Shaping a minibinder for a Mycoplasmopsis synoviae acyltransferase

The target was 1-acyl-sn-glycerol-3-phosphate acyltransferase from Mycoplasmopsis synoviae, an enzyme of phospholipid synthesis. The site lay mostly along helices near its N-terminus, where aromatic and aliphatic side chains mingled with lysines and arginines, and it took in a few residues from further along the chain.

Target sequence: MKKLAVNITLKKIVFALPWFFRVLKIRKMAKNYKSNPETYSEKFRYNYLLKLCEKILRIYNIDLEVIGYENIEKGYGFIVPNHKSGIDPIVLIAALKNPSQEEGAENKFATFISKEEQSKILIKAMSLIDVVLIKRNDLRNSYEGLINFGNYVKNKKVYGVIFPEGTRVKGEALGEFKSGAFKIAKSNYLPIIPCAISNSADAFNSNRKKRLKVTVSFLSPLKPQSFMILENEAISNRVKELISKELHKNAN

The starting design, a helical minibinder of 90 residues: MDYFTPAELPILEAAYEEGLRLVDTDDPFEVLFGLGLAILRAAGYNIQPAEFFDDDDPSEALRALLAEYDDYDNDDDEALAALARRFVRR

The two are predicted to dock like this:
């Protein structure tokens, strides 16, 4: 067996039948959760999806490195990452796993705000962690979604992930940062955790022969008292600068 | 090593290509699901792709299959290969 470069296509073939049944289980769980939200505890739903994300990383031969977990260990707020690949939410969820092996160590929980135009299976999986869906061409729905997302993060005291680029960005440079993440952080008086996702662009290349190291770096939180008086553009430029610096550091 | 014989591997590769055609997306959840569907079809189950995107209850064929595999949660590579092998060796 090629230990260093396991064939991703063969792993897909090997794992496809269990994944067929996992998807059916996701559909059943999502239906039951929608009908009776008390059916599954918050801890169960978030940890279940984290476990599924780890299984996907295994299939795609992705080695996840997490830097700065201490920056999310206490508190809650908004994680603001760069976005290069559809794997980025998956690595982020997996990165919430507590590195401590001590008994009673608990993972961190994060939800997302996402476009409604996703696969039906992904939508059902995301519903288990209460992901807020928005309609692409509906400004009112988008603003209401942002408000609901912010309220959820504040009320549940979990993290909320928002990709400020709004979409995946090709190339090495960061894309334009939208102001939505910074508006909801201000209105909810919650910290912003800049997050650099390094080297994720090649994640879904099934012809890749080598293992891919993806690094998730949780940077020092920006506290609300430090940004409440700033314009959203100034906050955006600071977050973009911090992420860009970390991405260059991880690239050498 | 290899989990499949030279006779088994072409069948699974053909199911892989059919799975990609059945699901018009790059999403790994959908791709893995579609590949599983193609393997089940190769094993003789008459399952249509639309049944897996409907929010309603699954078809009779799918319900029978679910009852057989309802609690499967084994990630051992040899167990997974044996399960997949069961569906390509009829």

Each round made one mutation in the parent sequence, meaning the best design up to that point. All structures and binding outcomes here were computed, and none was measured in an experiment.

Round one made p.Phe52Val in the binder's third helix, where phenylalanine had rested against the target's Phe20. The variant ranked far better and became the parent sequence. Val52 still touched Phe20, and a backbone hydrogen bond now linked it to the target's Arg27. Binder Leu37 also reached Phe20, so the smaller side chain may have let its neighbours settle closer to the target.

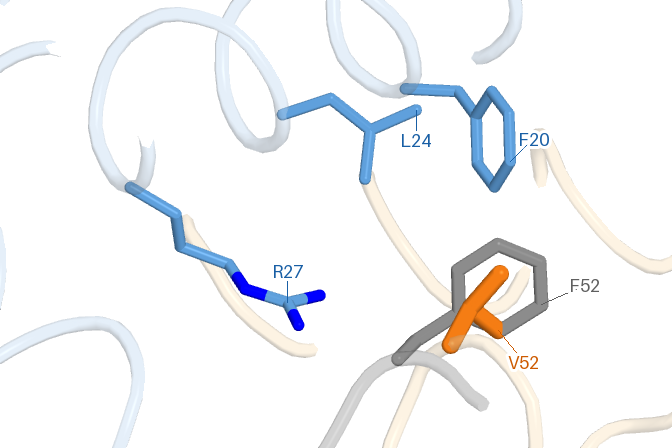
The p.Phe52Val site, with the old side chain in gray, the new one in orange, and target Phe20, Leu24 and Arg27 in blue. These views use one predicted model apiece and draw its polar contacts as dashes; some don't hold up in repeat predictions, and the text doesn't count them.

Next came p.Tyr16Met in the first helix, replacing a ring that lay against target Thr9 and Ile13. Predicted affinity was lower, and tyrosine stayed. Methionine held on to Ile13 but lost Thr9, which suggested that a narrow, flexible chain covered this stretch of helix less well than a broad ring.

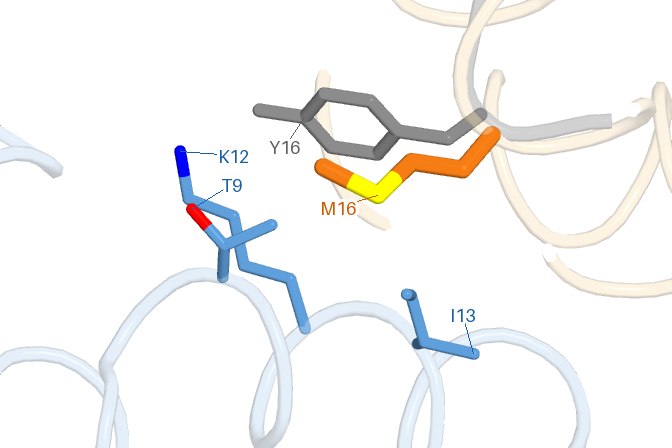
The mutation p.Tyr16Met beside target Thr9, Lys12 and Ile13.

In the second helix, p.Phe33Ile changed a residue nestled among the target's Phe20, Val23, Leu24 and Ile121. This design ranked worse and was set aside. Isoleucine kept only Val23 and Ile121. It branches right next to the backbone, and that shape may have fitted awkwardly here.

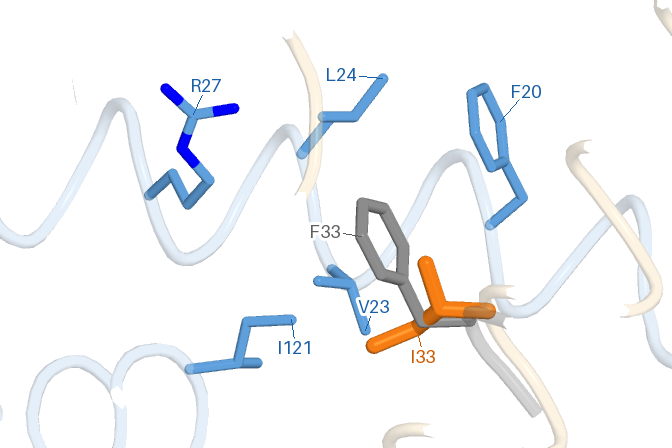
A view of p.Phe33Ile with target Phe20, Val23, Leu24, Arg27 and Ile121.

Round four tried p.Asp27Val in the loop just before that helix. The aspartate had made a hydrogen bond to target Ser119 and also leaned on target Leu122. The mutation was predicted to diminish binding and was dropped. Valine only grazed Leu122, and the likely cost was the hydrogen bond, which a hydrocarbon side chain cannot make.

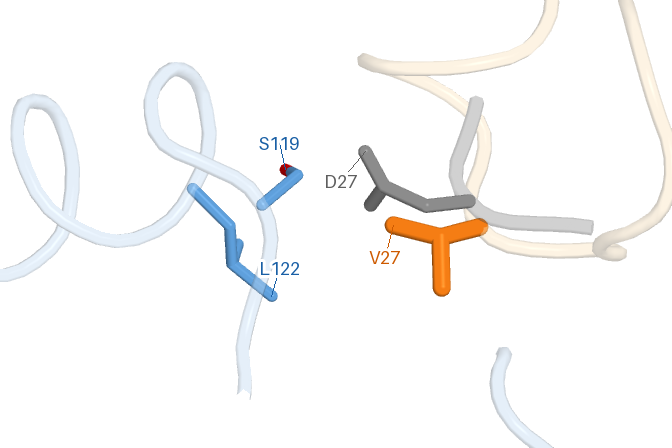
Target Ser119 and Leu122 around p.Asp27Val.

With p.Leu65Ala, the fourth helix gave up a leucine that had touched the target's Phe21. The ranking was essentially unchanged, so the parent sequence stood. Alanine scarcely reached Phe21, and binder Tyr69 lost its contact with that ring too. This patch apparently contributed little.

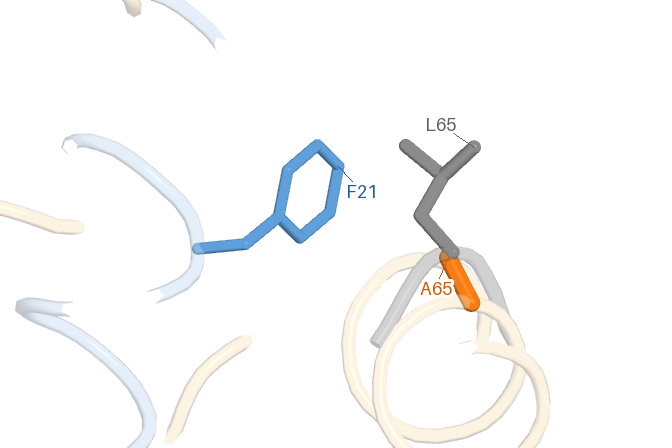
The p.Leu65Ala site and target Phe21.

Round six introduced p.Leu80Ser in the fifth helix, where leucine had sat against target Phe15 and Pro18. By the model, the variant was more likely to bind, and it was carried forward. Ser80 met the target's Val14 and Phe15, while binder Phe4 gained target Leu10 and binder Tyr16 gained target Lys12. A polar residue was an unusual match for such a greasy patch, so its small size may have mattered more, allowing nearby parts of the binder to move in.

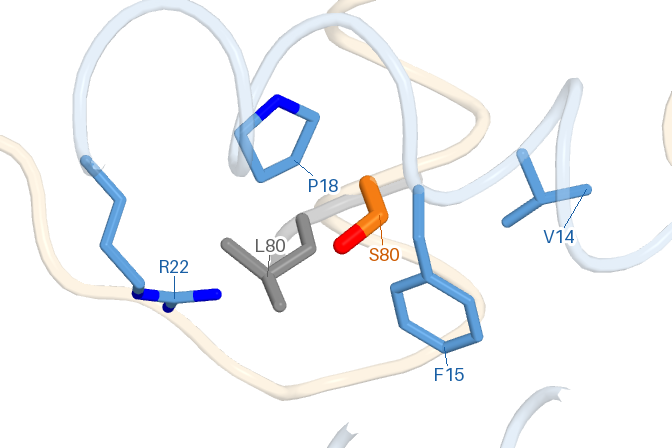
A close-up of p.Leu80Ser with target Val14, Phe15, Pro18 and Arg22.

Back in the first helix, p.Leu12Asn replaced a leucine that lay against the target's Ile13. The design ranked far worse and was discarded. Asn12 found no stable partner, and the binder shifted on the target, with its Phe4 leaving target Leu10 and Val14 and its Tyr16 leaving target Thr9. Leucine had probably served as a hydrophobic anchor that a polar amide could not replace.

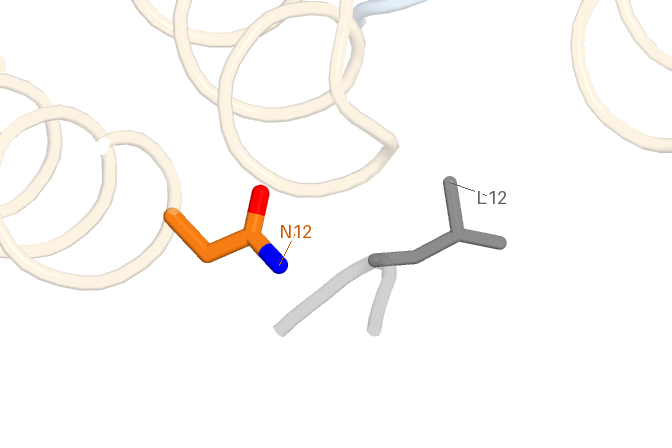
The p.Leu12Asn site, with the old binder laid onto the new pose and no target residue near enough to draw.

Round eight made p.Leu35Ile in the second helix, where leucine had contacted target Lys12, Ile13 and Ala16. Predicted affinity was higher, and the mutation joined the parent sequence. Isoleucine kept Lys12 and Ala16 but let go of Ile13, while binder Phe29 picked up target Ala125. These contacts did not clearly explain the gain.

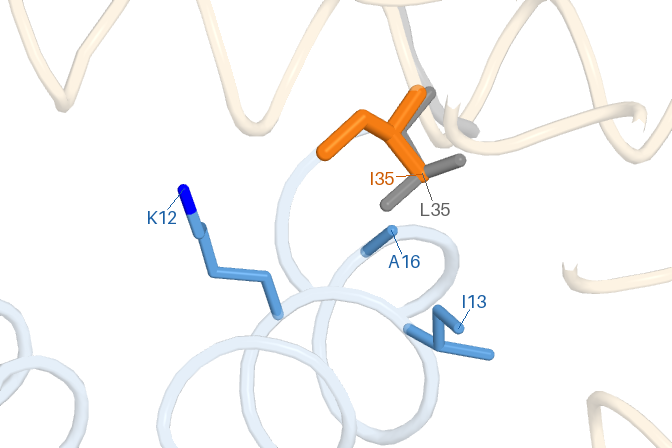
Target Lys12, Ile13 and Ala16 around p.Leu35Ile.

Round nine returned to binder position 33 with p.Phe33Ala, removing the ring that touched target Phe20, Val23, Leu24 and Ile121. The change was predicted to boost binding and was kept. Alanine reached only Val23, but binder Asp27 regained a hydrogen bond to target Ser119, and binder Glu30 formed one to the backbone of target Lys120. Small and well suited to helices, alanine may have let this segment seat itself in a way that neither phenylalanine nor isoleucine allowed, although isoleucine had been tried in an earlier parent sequence.

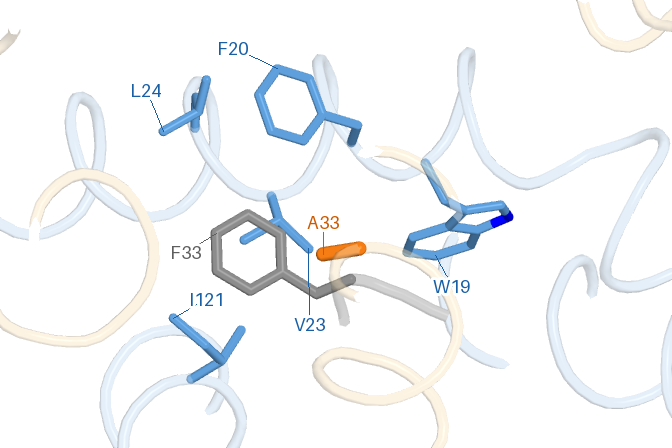
The mutation p.Phe33Ala among target Trp19, Phe20, Val23, Leu24 and Ile121.

In the third helix, p.Glu51Phe altered a residue linked to target Arg27 by a backbone hydrogen bond. The model made this design less likely to bind, so glutamate remained. The bond survived, but the new ring found no partner, and the binder's distant Tyr3 traded target Leu10 and Val14 for Leu4. Giving up an acid near a basic surface may have cost something with no burial in return.

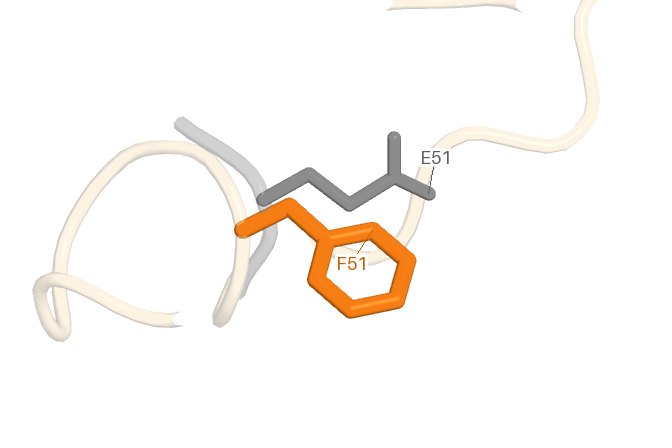
The p.Glu51Phe site, with no target residue close enough to be shown.

Round eleven placed p.Asp55His in the following loop, where aspartate had formed a salt bridge with target Lys124. Predicted affinity hardly moved, and the parent sequence was retained. His55 made a backbone hydrogen bond with target Arg27, while binder Asp56 formed salt bridges with target Arg27 and Lys31. The neighbouring acid plausibly made up for the lost pairing.

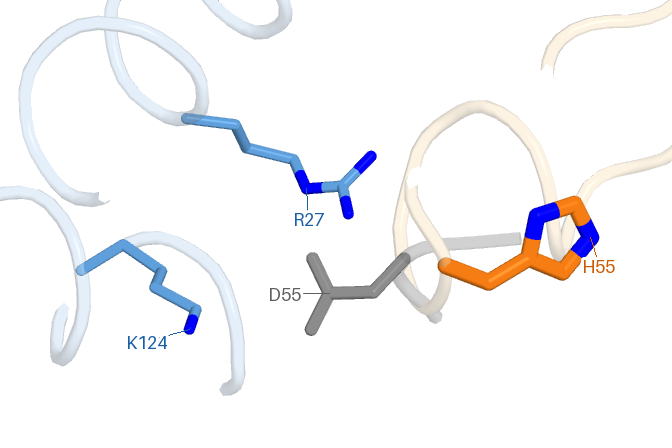
A view of p.Asp55His with target Arg27 and Lys124.

After the fourth helix, p.Asp70Met replaced a loop residue that had only brushed the target's Lys28. It ranked about level with the parent sequence and was not adopted. Methionine lay against target Leu24 and Lys25, and binder Asp71 gained a salt bridge to Lys25. The added contact may have been offset by the cost of ordering a flexible side chain.

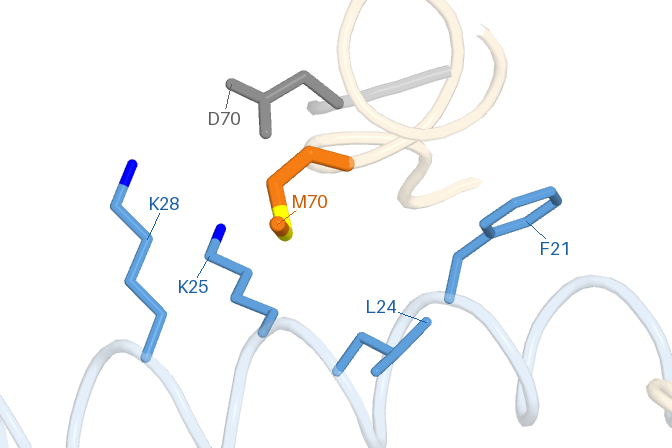
Target Phe21, Leu24, Lys25 and Lys28 around p.Asp70Met.

Round thirteen, p.Leu12Glu, revisited the first-helix leucine that touched target Ile13. Predicted affinity fell, and leucine stayed. Glutamate made only glancing contact with Ile13, binder Phe4 lost that residue as well, and binder Tyr3 changed partners. As with asparagine, a polar side chain seemed poorly matched to this hydrophobic spot.

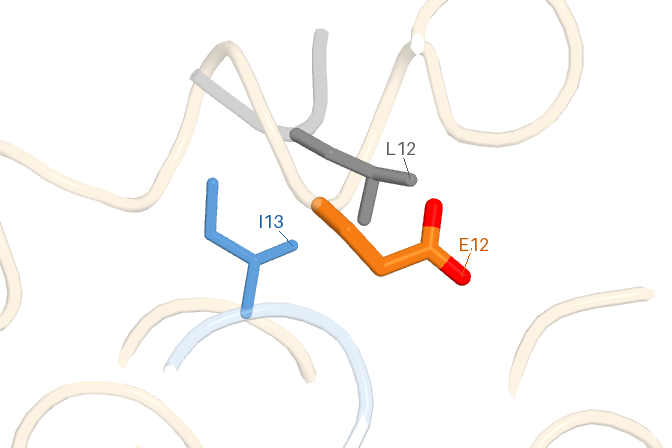
The p.Leu12Glu site and target Ile13.

The mutation p.Leu40Met changed a second-helix residue resting on target Leu17 and Phe20. The variant ranked worse and went no further. Methionine touched the same residues, so the contacts offered no explanation. One possibility was that the less flexible leucine filled the space more snugly.

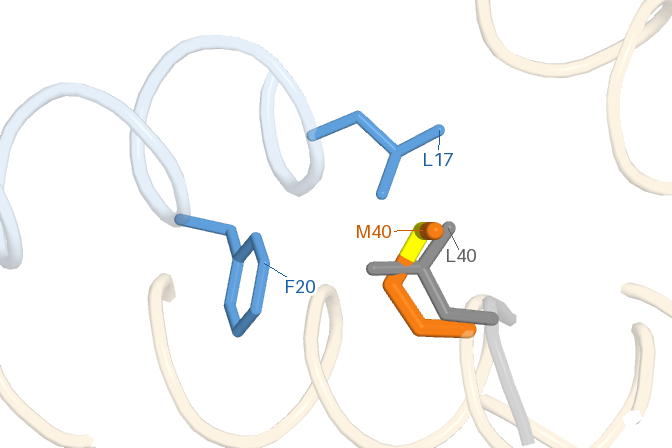
A close-up of p.Leu40Met with target Leu17 and Phe20.

In the loop before the fifth helix, p.Asn74Ile replaced an asparagine that skimmed target Pro18. The design was about as likely to bind, by the model, and the parent sequence stood. Isoleucine settled on Pro18 and made a backbone hydrogen bond with target Arg22, but binder Tyr72 lost Pro18. One contact appeared to have replaced another.

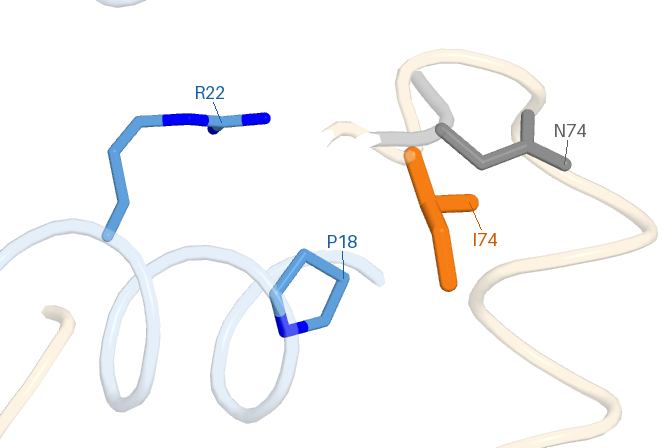
The mutation p.Asn74Ile beside target Pro18 and Arg22.

Round sixteen made p.Asp73Glu in the same loop, lengthening an acid that had formed a salt bridge with target Arg22. Predicted binding was much the same, and aspartate was retained. Glutamate paired with target Lys25 instead, suggesting that either basic partner served about equally well.

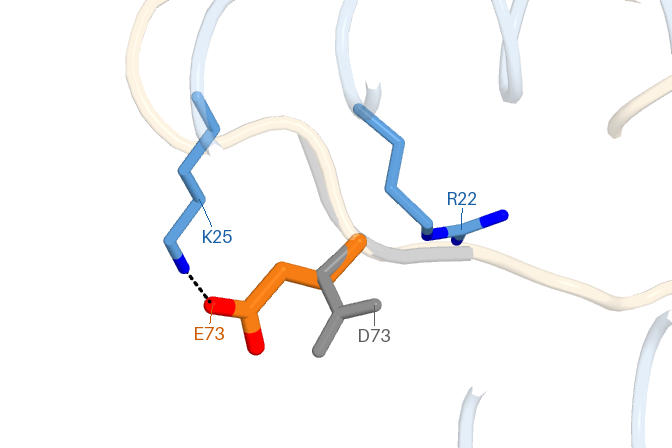
Target Arg22 and Lys25 around p.Asp73Glu.

The best design overall carried p.Phe33Ala + p.Leu35Ile + p.Phe52Val + p.Leu80Ser. It ranked far better than the start, and its interface was predicted with confidence.

Final sequence: MDYFTPAELPILEAAYEEGLRLVDTDDPFEVLAGIGLAILRAAGYNIQPAEVFDDDDPSEALRALLAEYDDYDNDDDEASAALARRFVRR

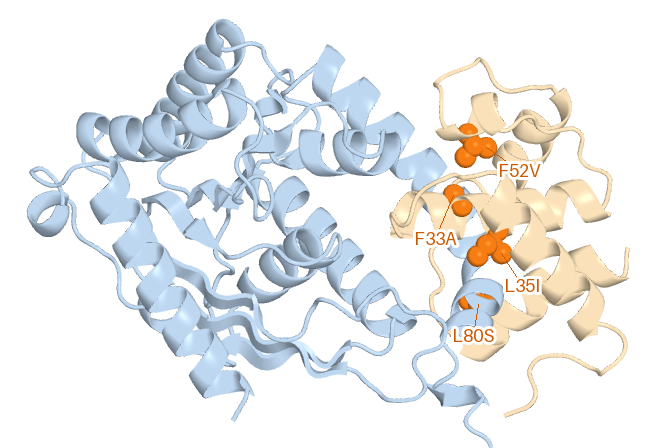
The whole final complex, with the target in pale blue, the binder in pale orange and the side chains that differ from the start as orange spheres.

Taken together, the predictions favored a binder that covered the target's greasy helical face with well-fitted hydrophobic side chains. Binder Leu12 and Tyr16 lay against target Ile13, and binder Leu40 against target Leu17 and Phe20, and every replacement tried at those positions ranked worse. Binder Pro28, Phe29 and Leu32 also made broad contact, though they were never varied. Among polar residues, the model preferred aspartate to valine at binder position 27, where it could hydrogen bond to target Ser119. The loop positions 55, 70, 73 and 74 on the binder, all near basic target residues, each tolerated the change tried, as did its position 65.

More bulk was not reliably favored. The predictions preferred alanine at binder position 33, serine at 80 and above all valine at 52, each smaller than the residue it replaced, along with isoleucine at 35. The binder changes to avoid, by the model, were asparagine or glutamate at 12, methionine at 16 or 40, valine at 27, isoleucine at 33 and phenylalanine in place of the acid at 51.